# Antibody Fv mutants against a nucleoside deaminase

Target, a nucleoside deaminase from Alphaproteobacteria: MQTDTDEHWMQMAIDVARSKGSDPSTSPLGCVIVLDGRVIAAERNQTKELPDATAHAEMMAIRRACEQTGELELRGATLYSTLQPCGMCTMASIWSKVGRVVYGAGRNDVHPMYFEAKHVDTLGFIEDAYRDDIEIEGGCLRDACAELYYGPDADLNKEEQANL

Starting antibody Fv (HC is the heavy chain, LC the light chain, each numbered sequentially): VH: QVQLQQPGTDLVKPGASVKLSCKASGYDLTYSRMHWVKQRPGQGLEWIGNINLYSGNANQNEKFKNKATLTVDKSSSTAYMHLSSLTSEDSAVYYCAITYDATPYWGQGTTLTVSS VL: DIVMTQSQKFMSTSVGDRVSVTCKASQNILSAVAWYQQKPGQSPKALIYSASRRLSGVPDRFTGSGSGTDFTLTISDVQSEDLTEYFCEQYFGIRATFGGGTKLEIK

A model of the two together, with the target as the first chain:
Amino acid sequence: MQTDTDEHWMQMAIDVARSKGSDPSTSPLGCVIVLDGRVIAAERNQTKELPDATAHAEMMAIRRACEQTGELELRGATLYSTLQPCGMCTMASIWSKVGRVVYGAGRNDVHPMYFEAKHVDTLGFIEDAYRDDIEIEGGCLRDACAELYYGPDADLNKEEQANL
Amino acid sequence: QVQLQQPGTDLVKPGASVKLSCKASGYDLTYSRMHWVKQRPGQGLEWIGNINLYSGNANQNEKFKNKATLTVDKSSSTAYMHLSSLTSEDSAVYYCAITYDATPYWGQGTTLTVSS
Amino acid sequence: DIVMTQSQKFMSTSVGDRVSVTCKASQNILSAVAWYQQKPGQSPKALIYSASRRLSGVPDRFTGSGSGTDFTLTISDVQSEDLTEYFCEQYFGIRATFGGGTKLEIK
Repeated sequence: MQTDTDEHWMQMAIDVARSKGSDPSTSPLGCVIVLDGRVIAAERNQTKELPDATAHAEMMAIRRACEQTGELELRGATLYSTLQPCGMCTMASIWSKVGRVVYGAGRNDVHPMYFEAKHVDTLGFIEDAYRDDIEIEGGCLRDACAELYYGPDADLNKEEQANL
Repeated sequence: QVQLQQPGTDLVKPGASVKLSCKASGYDLTYSRMHWVKQRPGQGLEWIGNINLYSGNANQNEKFKNKATLTVDKSSSTAYMHLSSLTSEDSAVYYCAITYDATPYWGQGTTLTVSS
Repeated sequence: DIVMTQSQKFMSTSVGDRVSVTCKASQNILSAVAWYQQKPGQSPKALIYSASRRLSGVPDRFTGSGSGTDFTLTISDVQSEDLTEYFCEQYFGIRATFGGGTKLEIK
């Protein structure tokens, strides 16, 4: 058995996403940041609780990791997110200097309600970054991550869609 | 494979200072943190602190704030721990340790004896 | 700092038995726990990381369980070489804390 595989860390992110229940309508995102095989942040979406419209799991995790390490930069760390980061969180990841971003479910694996825009190419944001040493990969525990969310064909009324 | 090399023993007098070393080899250390752990004879493990080998930023157990100072020589991949104002309470084995890809690697430890 | 408590300093067992060593964290640390074995005069040897995952080369008789605040190392079919000391470690974040240790002794 391989130690410290991406799947191990993504499973932890799934567990974080479920820590306040498993209701897809609450945007149950989990994010874990790992450096040297150590968890330096583990956060879920907290937009409603704070309230803070920007308190996505990735944003909270980046802030916590910087606070805990006392570092402005998270070089060498990997950010694991249960869902493909949106445009905001992708740019925050670039600014944080992480070495890798790994996500589970992609935007096409879930209902569009979890994303701010129809056609934003966040993989293109990584390619366009001045840094040439950041990697991004999707599909880590894809099916398990997608189960946290409404499927792409879910029939939702307007009030159920957080991006409206 | 990761290896951590520490000197085996050091004998010092009370009131003196000592600088313990830990040289890492066998992988890219660019962003790794080196940890230091104290173990007195017959007692448990006590985390002293760690240092980022890239930035030199250290985080320390408050208990050791005025006892230990952590530094790094980035060019030689060597971490140092300076222990000051030595007393018999400082006689212990001092380990360095690093976790890489979730696998912890430990040095063999330096046995420090503080004796008049 | 997060405190790790191993409430039993000594435990008696016999070769072939099942024994469980426990560790409690002072706050939720998810699964950020490692278990170490230490024989006299040796460096600690890691057995378990992330609460339940065995390191390469560690016998199947060592299993870890728990999450949140309560963690357990279970040794099934105890062997004579297992009668030594065990420590838990939390590594949530960049700091670390060790439990006080539990020594397994022959009954």

The structures and binding effects described here are all computed predictions; none has been measured in the laboratory.

## Heavy-chain loops CDR-H3 and CDR-H2

Relative to the parent sequence, here the starting Fv, is the HC T99R mutant predicted to be a tighter or a looser binder of the target?

Looser, according to the prediction, so the parent sequence stays as it is. HC Thr99 sits in CDR-H3, where its small side chain rests against target Asp36. An arginine might be expected to pair with that acidic residue, but the model finds no settled position for it and shows no salt bridge. The long, charged side chain probably does not fit this spot well.

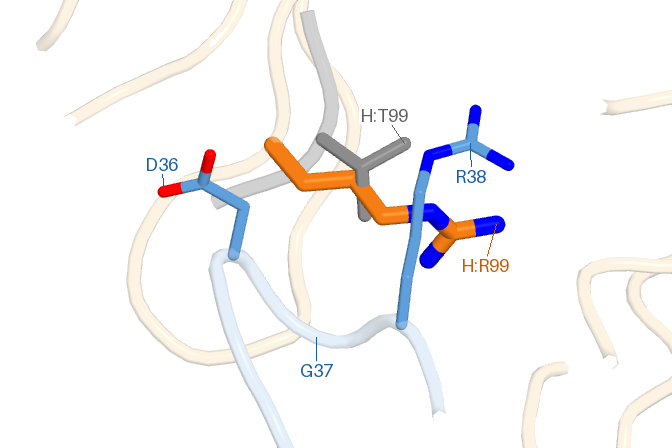
HC T99R near target residues Asp36, Gly37 and Arg38, with the old side chain in gray, the new one in orange and the target's residues in blue. Throughout, dashed lines are the polar contacts of just the one model drawn; the text counts only contacts that most of the models share.

We are deciding which designs to keep: should the HC N57Y mutant bind the target worse than the parent sequence?

No, it is predicted to bind better, and the mutation is carried forward. HC Asn57, in CDR-H2, lies against target Glu71. Tyr57 still touches Glu71 and reaches Gly70 as well. Nearby, the side chain of HC Asn59 gains a hydrogen bond to the backbone of target Thr69, while HC Ser32 loses its hydrogen bond to Asp36 and HC Arg33 loses one to the backbone of Thr69. The gain plausibly comes from the larger aromatic side chain covering more of the target surface.

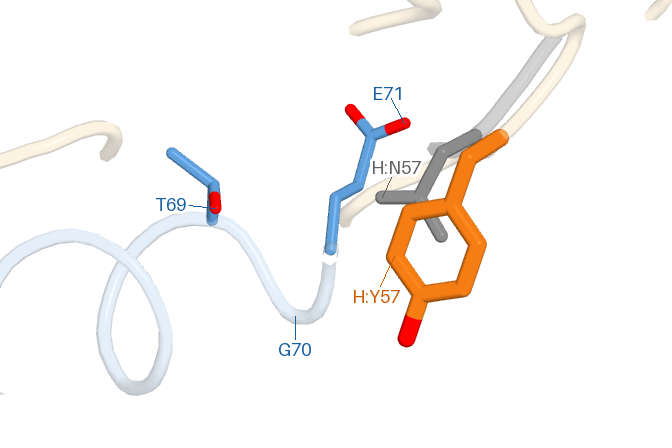
HC N57Y near target residues Thr69, Gly70 and Glu71.

## Light-chain loop CDR-L3

Does the LC Y91N mutant represent a predicted improvement in binding over the parent sequence, which now carries HC Tyr57?

Yes, an improvement is predicted, and Asn91 joins the parent sequence. LC Tyr91 sits in CDR-L3 against target Arg38, and the much smaller asparagine touches the same residue. The only other listed change is that LC Ser50 now also touches target Trp9. These contacts explain the result only in part; perhaps a compact polar side chain is simply easier to accommodate beside Arg38.

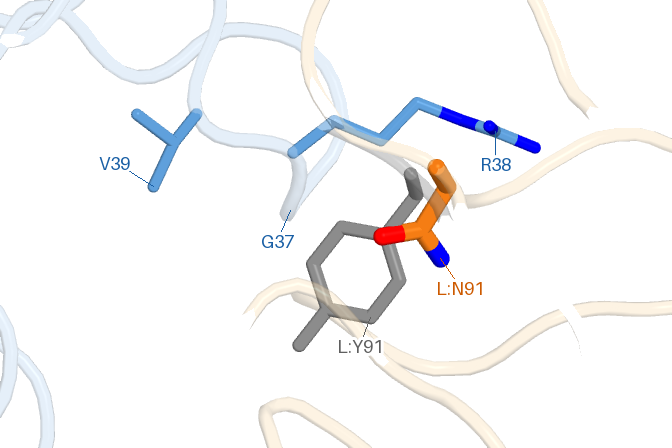
LC Y91N near target residues Gly37, Arg38 and Val39.

Next door in the same loop, is the LC F92G mutant predicted to bind more tightly or more loosely than the parent sequence?

Much more loosely, by prediction, and it is not kept. LC Phe92 presses its aromatic ring against target Val39. Glycine has no side chain to replace it and only grazes that valine. LC Tyr49 picks up a contact with target Trp9, which evidently does not compensate in the prediction. Losing a large hydrophobic side chain next to a hydrophobic residue is the likely cause.

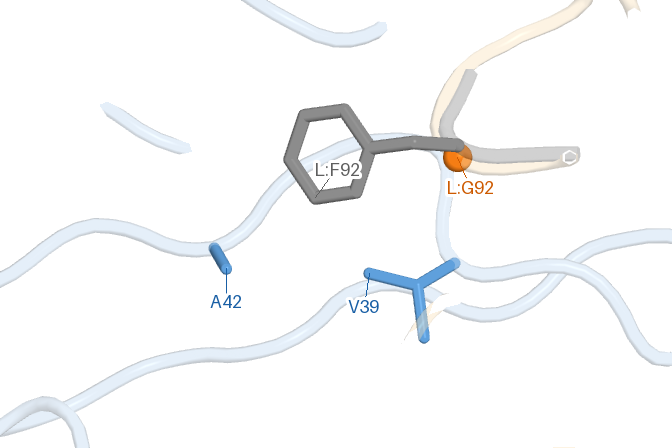
LC F92G near target residues Val39 and Ala42.

## Heavy-chain loops CDR-H1, CDR-H3 and CDR-H2

Should we expect the HC R33N mutant to bind the target worse than the parent sequence?

Yes, worse is the prediction, and Arg33 stays. In CDR-H1, HC Arg33 does three things: it touches target Leu35, forms a salt bridge with Glu71, and makes a hydrogen bond to Asp36 through its own backbone. Asn33 keeps the backbone bond and adds a side-chain hydrogen bond to Asp36, but loses both the Leu35 contact and the salt bridge. A short, neutral side chain probably cannot make up for a long, positively charged one here.

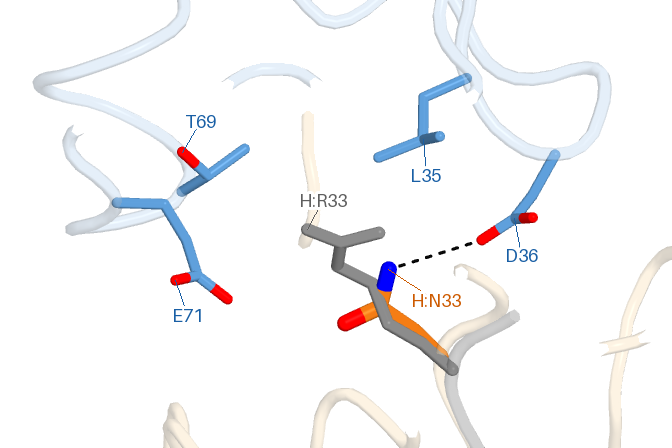
HC R33N near target residues Leu35, Asp36, Thr69 and Glu71.

Back at a CDR-H3 position already seen, does the HC T99I mutant represent a predicted improvement?

No; predicted binding is neither better nor worse, and the parent sequence keeps Thr99. The threonine touches target Asp36, and isoleucine touches Asp36 and Arg38. The extra contact brings no predicted benefit, perhaps because a hydrophobic side chain gains little from two charged neighbors.

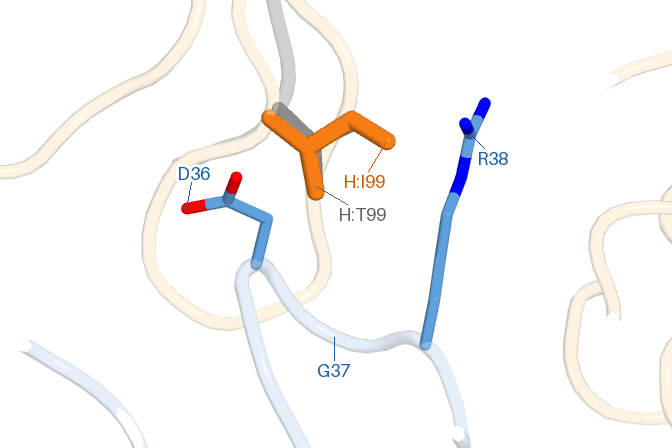
HC T99I near target residues Asp36, Gly37 and Arg38.

At HC position 33 again, is the R33K mutant, which keeps the positive charge, predicted to be a tighter or a looser binder than the parent sequence?

Looser, the prediction says, and the mutation is dropped. Lys33 preserves the salt bridge with target Glu71 and the backbone hydrogen bond to Asp36, but no longer touches Leu35. Elsewhere, HC Ser32 gains a hydrogen bond to Asp36 and LC Ser50 loses its contact with Trp9. Charge alone therefore seems insufficient: the Leu35 contact, missing in both mutants at this position, may also matter.

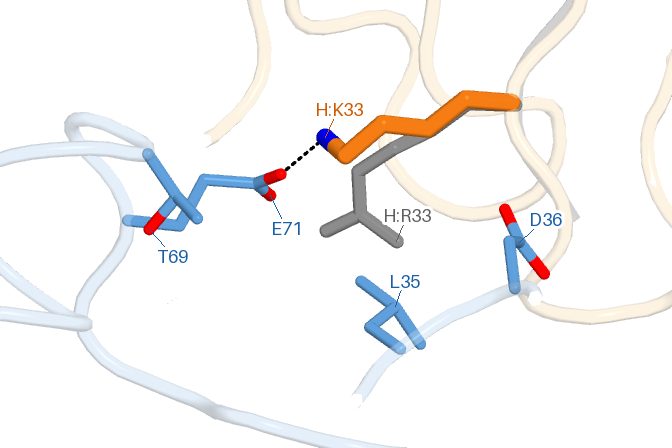
HC R33K near target residues Leu35, Asp36, Thr69 and Glu71.

Would the HC N52R mutant, which places a new positive charge in CDR-H2, be expected to bind worse than the parent sequence?

Yes, it is predicted to be worse, so Asn52 remains. HC Asn52 touches target Glu71 and hydrogen-bonds to it. Arg52 forms a salt bridge with Glu71 instead, and its side chain adds a hydrogen bond to the backbone of Arg75. Meanwhile three neighbors lose contacts: HC Arg33 with Leu35, HC Ser55 with Glu71, and HC Asn59 with the backbone of Thr69. The larger side chain may gain its own bonds at the expense of an arrangement that already served Glu71.

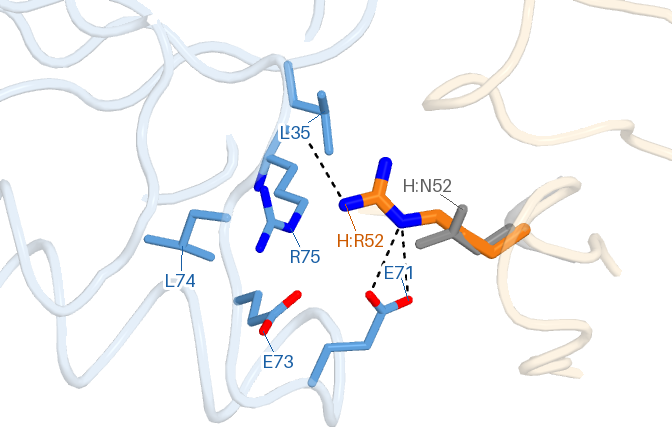
HC N52R near target residues Leu35, Glu71, Glu73, Leu74 and Arg75.

## Light-chain loops CDR-L2 and CDR-L3

Does the LC S50H mutant offer a predicted improvement in binding?

No; it is predicted to bind about as well as the parent sequence, which is left unchanged. LC Ser50, in CDR-L2, hydrogen-bonds to target His8 and touches His8 and Trp9. His50 gives up the hydrogen bond but touches His8, Trp9 and Met12. Around it, LC Arg53 gains a hydrogen bond to His8 and LC Gln90 gains two to Arg38, one from its backbone, while LC Asn91 loses its contact with Arg38. Gains and losses appear to balance.

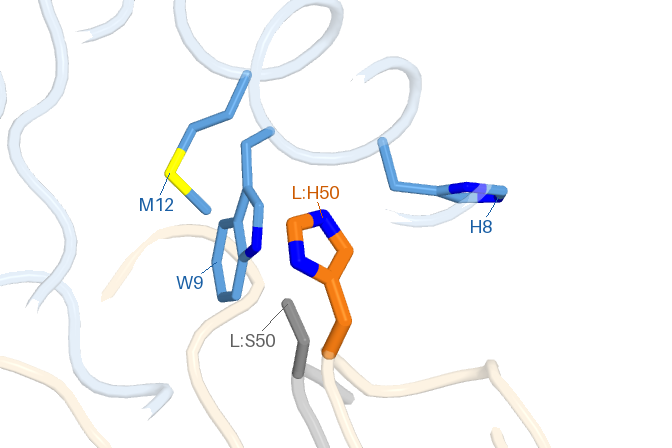
LC S50H near target residues His8, Trp9 and Met12.

Is the LC G93F mutant, with a ring added to CDR-L3, predicted to be a tighter or a looser binder than the parent sequence?

Looser, by prediction, and Gly93 is kept. The glycine bonds backbone to backbone with target Val39. Phe93 retains that bond and touches Ile40, Ala41, Arg64 and Gln68, while LC Ser50 loses its contact with Trp9. The contact list looks richer, so it does not explain the drop; a tight fit that leaves little room for a bulky side chain is one possibility.

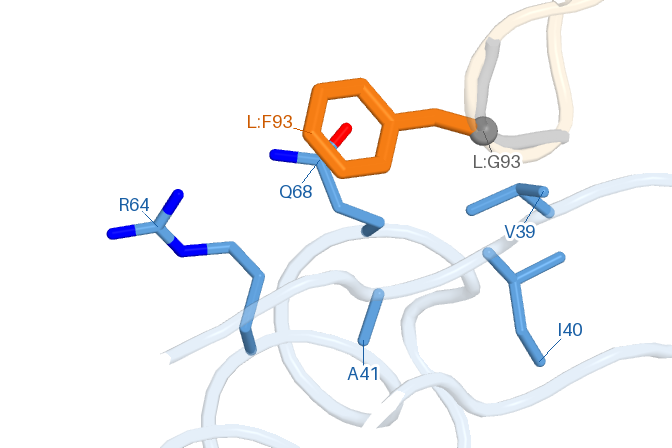
LC G93F near target residues Val39, Ile40, Ala41, Arg64 and Gln68.

## Loops CDR-H3 and CDR-L3

If we are choosing designs to keep, should the HC A102Y mutant be expected to bind worse than the parent sequence?

No, it is predicted to bind better, and Tyr102 enters the parent sequence. HC Ala102, in CDR-H3, only grazes target Gly37. Tyr102 touches Thr5, Trp9 and Gly37 and hydrogen-bonds to Trp9. On the light chain, Ala32 now touches Val39, Tyr49 touches Trp9, and Gln90 makes a backbone hydrogen bond to Arg38. A side chain larger than alanine probably fills space left open here, though the model cannot say how much the new hydrogen bond contributes.

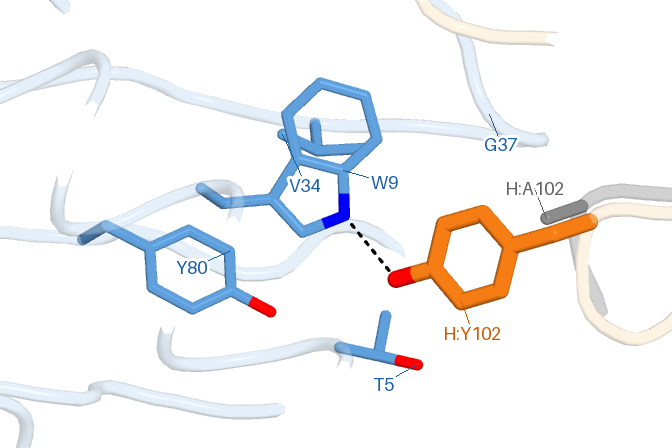
HC A102Y near target residues Thr5, Trp9, Val34, Gly37 and Tyr80.

Does the LC N91W mutant represent a predicted improvement on this new parent sequence?

No, a large regression is predicted, and Asn91 stays. LC Asn91 touches target Arg38 and shares a backbone-to-backbone hydrogen bond with Val39. Trp91 touches Trp9, Arg38 and Val39, but that hydrogen bond disappears, as do the contacts of LC Ala32 with Val39 and LC Tyr49 with Trp9. The tryptophan is probably too bulky to leave the surrounding contacts intact.

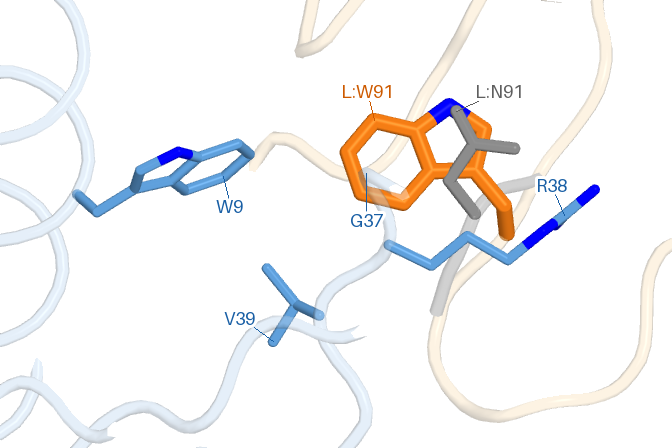
LC N91W near target residues Trp9, Gly37, Arg38 and Val39.

One residue earlier, is the LC Q90Y mutant predicted to be a tighter or a looser binder than the parent sequence?

Far looser, according to the prediction, so it is set aside. LC Gln90 offers target Arg38 a hydrogen bond from its backbone; Tyr90 has no steady contact with the target at all. LC Phe92 gains contacts with Ile40 and Ala41, but the heavy chain loses several: Tyr31 with Gly76, Arg33's backbone bond to Asp36, and Tyr54 with Arg75. The larger aromatic side chain may disturb how the whole Fv sits, since the losses extend well beyond its own loop.

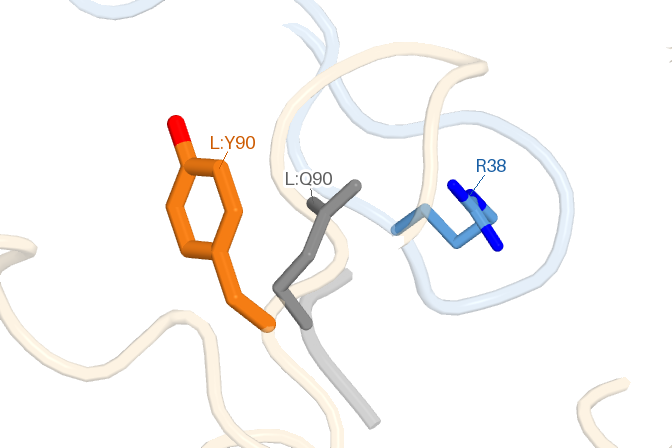
LC Q90Y near target residue Arg38.

Should the HC Y102I mutant bind the target worse than the parent sequence?

No, about the same is predicted, and Tyr102 is retained. Ile102 only grazes target Thr5, Trp9 and Gly37, and the hydrogen bond to Trp9 is gone. In exchange, HC Asp101 gains a backbone-to-backbone hydrogen bond with Gly37, which may offset the loss. The tyrosine's own hydrogen bond therefore does not look essential.

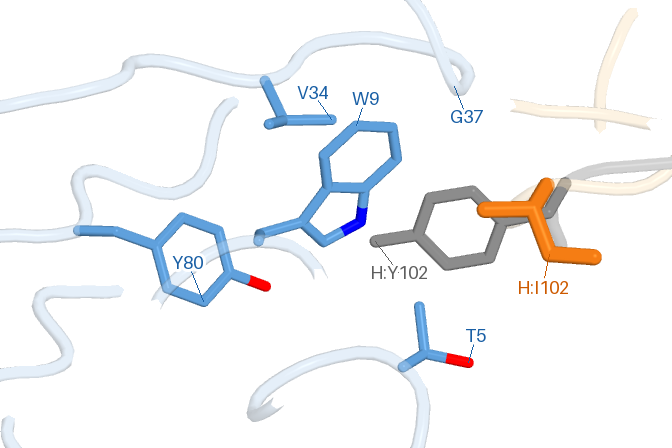
HC Y102I near target residues Thr5, Trp9, Val34, Gly37 and Tyr80.

Does the LC G93W mutant improve predicted binding?

No, it is predicted to be a large step backward, and Gly93 stays. LC Gly93 makes backbone hydrogen bonds to target Arg38 and Val39. Trp93 keeps only the one with Val39, while touching Ile40, Ala41, Arg64 and Gln68. LC Ala32, Tyr49 and Gln90 lose their contacts with Val39, Trp9 and Arg38 respectively. As with phenylalanine here, added bulk seems to cost more than its new contacts return.

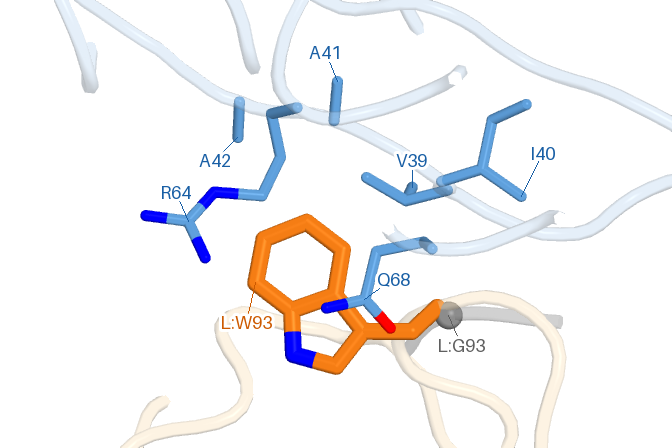
LC G93W near target residues Val39, Ile40, Ala41, Ala42, Arg64 and Gln68.

## What this target wants from a binder

The best design overall combines HC N57Y, LC Y91N and HC A102Y, and is predicted to bind far better than the starting Fv.

Final antibody Fv: VH: QVQLQQPGTDLVKPGASVKLSCKASGYDLTYSRMHWVKQRPGQGLEWIGNINLYSGYANQNEKFKNKATLTVDKSSSTAYMHLSSLTSEDSAVYYCAITYDYTPYWGQGTTLTVSS VL: DIVMTQSQKFMSTSVGDRVSVTCKASQNILSAVAWYQQKPGQSPKALIYSASRRLSGVPDRFTGSGSGTDFTLTISDVQSEDLTEYFCEQNFGIRATFGGGTKLEIK

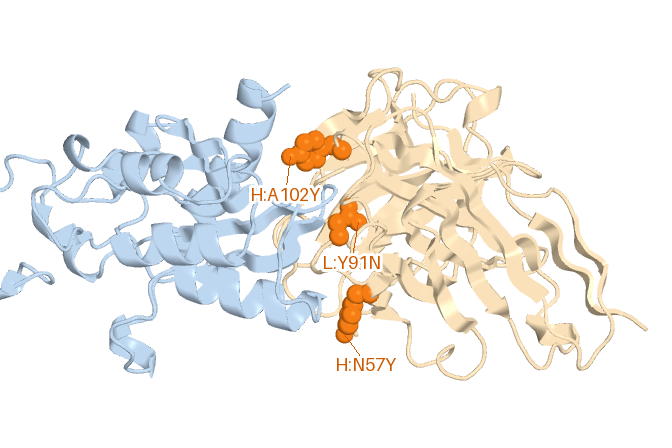
The whole final complex, with the target in pale blue, the binder in pale orange and the side chains that differ from the start as orange spheres.

On the heavy-chain side, the predictions favor matching target Glu71 with both charge and shape. Arginine at HC 33 outperforms lysine and asparagine, so a positive charge helps most when the side chain also touches Leu35. HC Asn52 already suits Glu71, and a second arginine there is predicted to hurt. A tyrosine at HC 57 is favored for covering Gly70 and Glu71.

In CDR-H3, HC 102 favors a side chain larger than alanine near Thr5, Trp9 and Gly37; tyrosine and isoleucine are predicted to serve about equally. HC 99 tolerates threonine or isoleucine, but arginine is best avoided.

The light chain is mostly a lesson in size. LC 92 needs its phenylalanine against Val39, at least in preference to glycine. Its neighbors favor restraint: asparagine at LC 91 over tyrosine or tryptophan, glutamine at LC 90 over tyrosine, and glycine at LC 93 over phenylalanine or tryptophan. Several of these residues meet Arg38 and Val39 through their backbones, so bulky replacements risk disturbing that close approach. LC 50 is more forgiving, with serine and histidine predicted to be equivalent beside His8 and Trp9.

More contacts do not guarantee better predicted binding. A new side chain also has to leave its neighbors' contacts in place.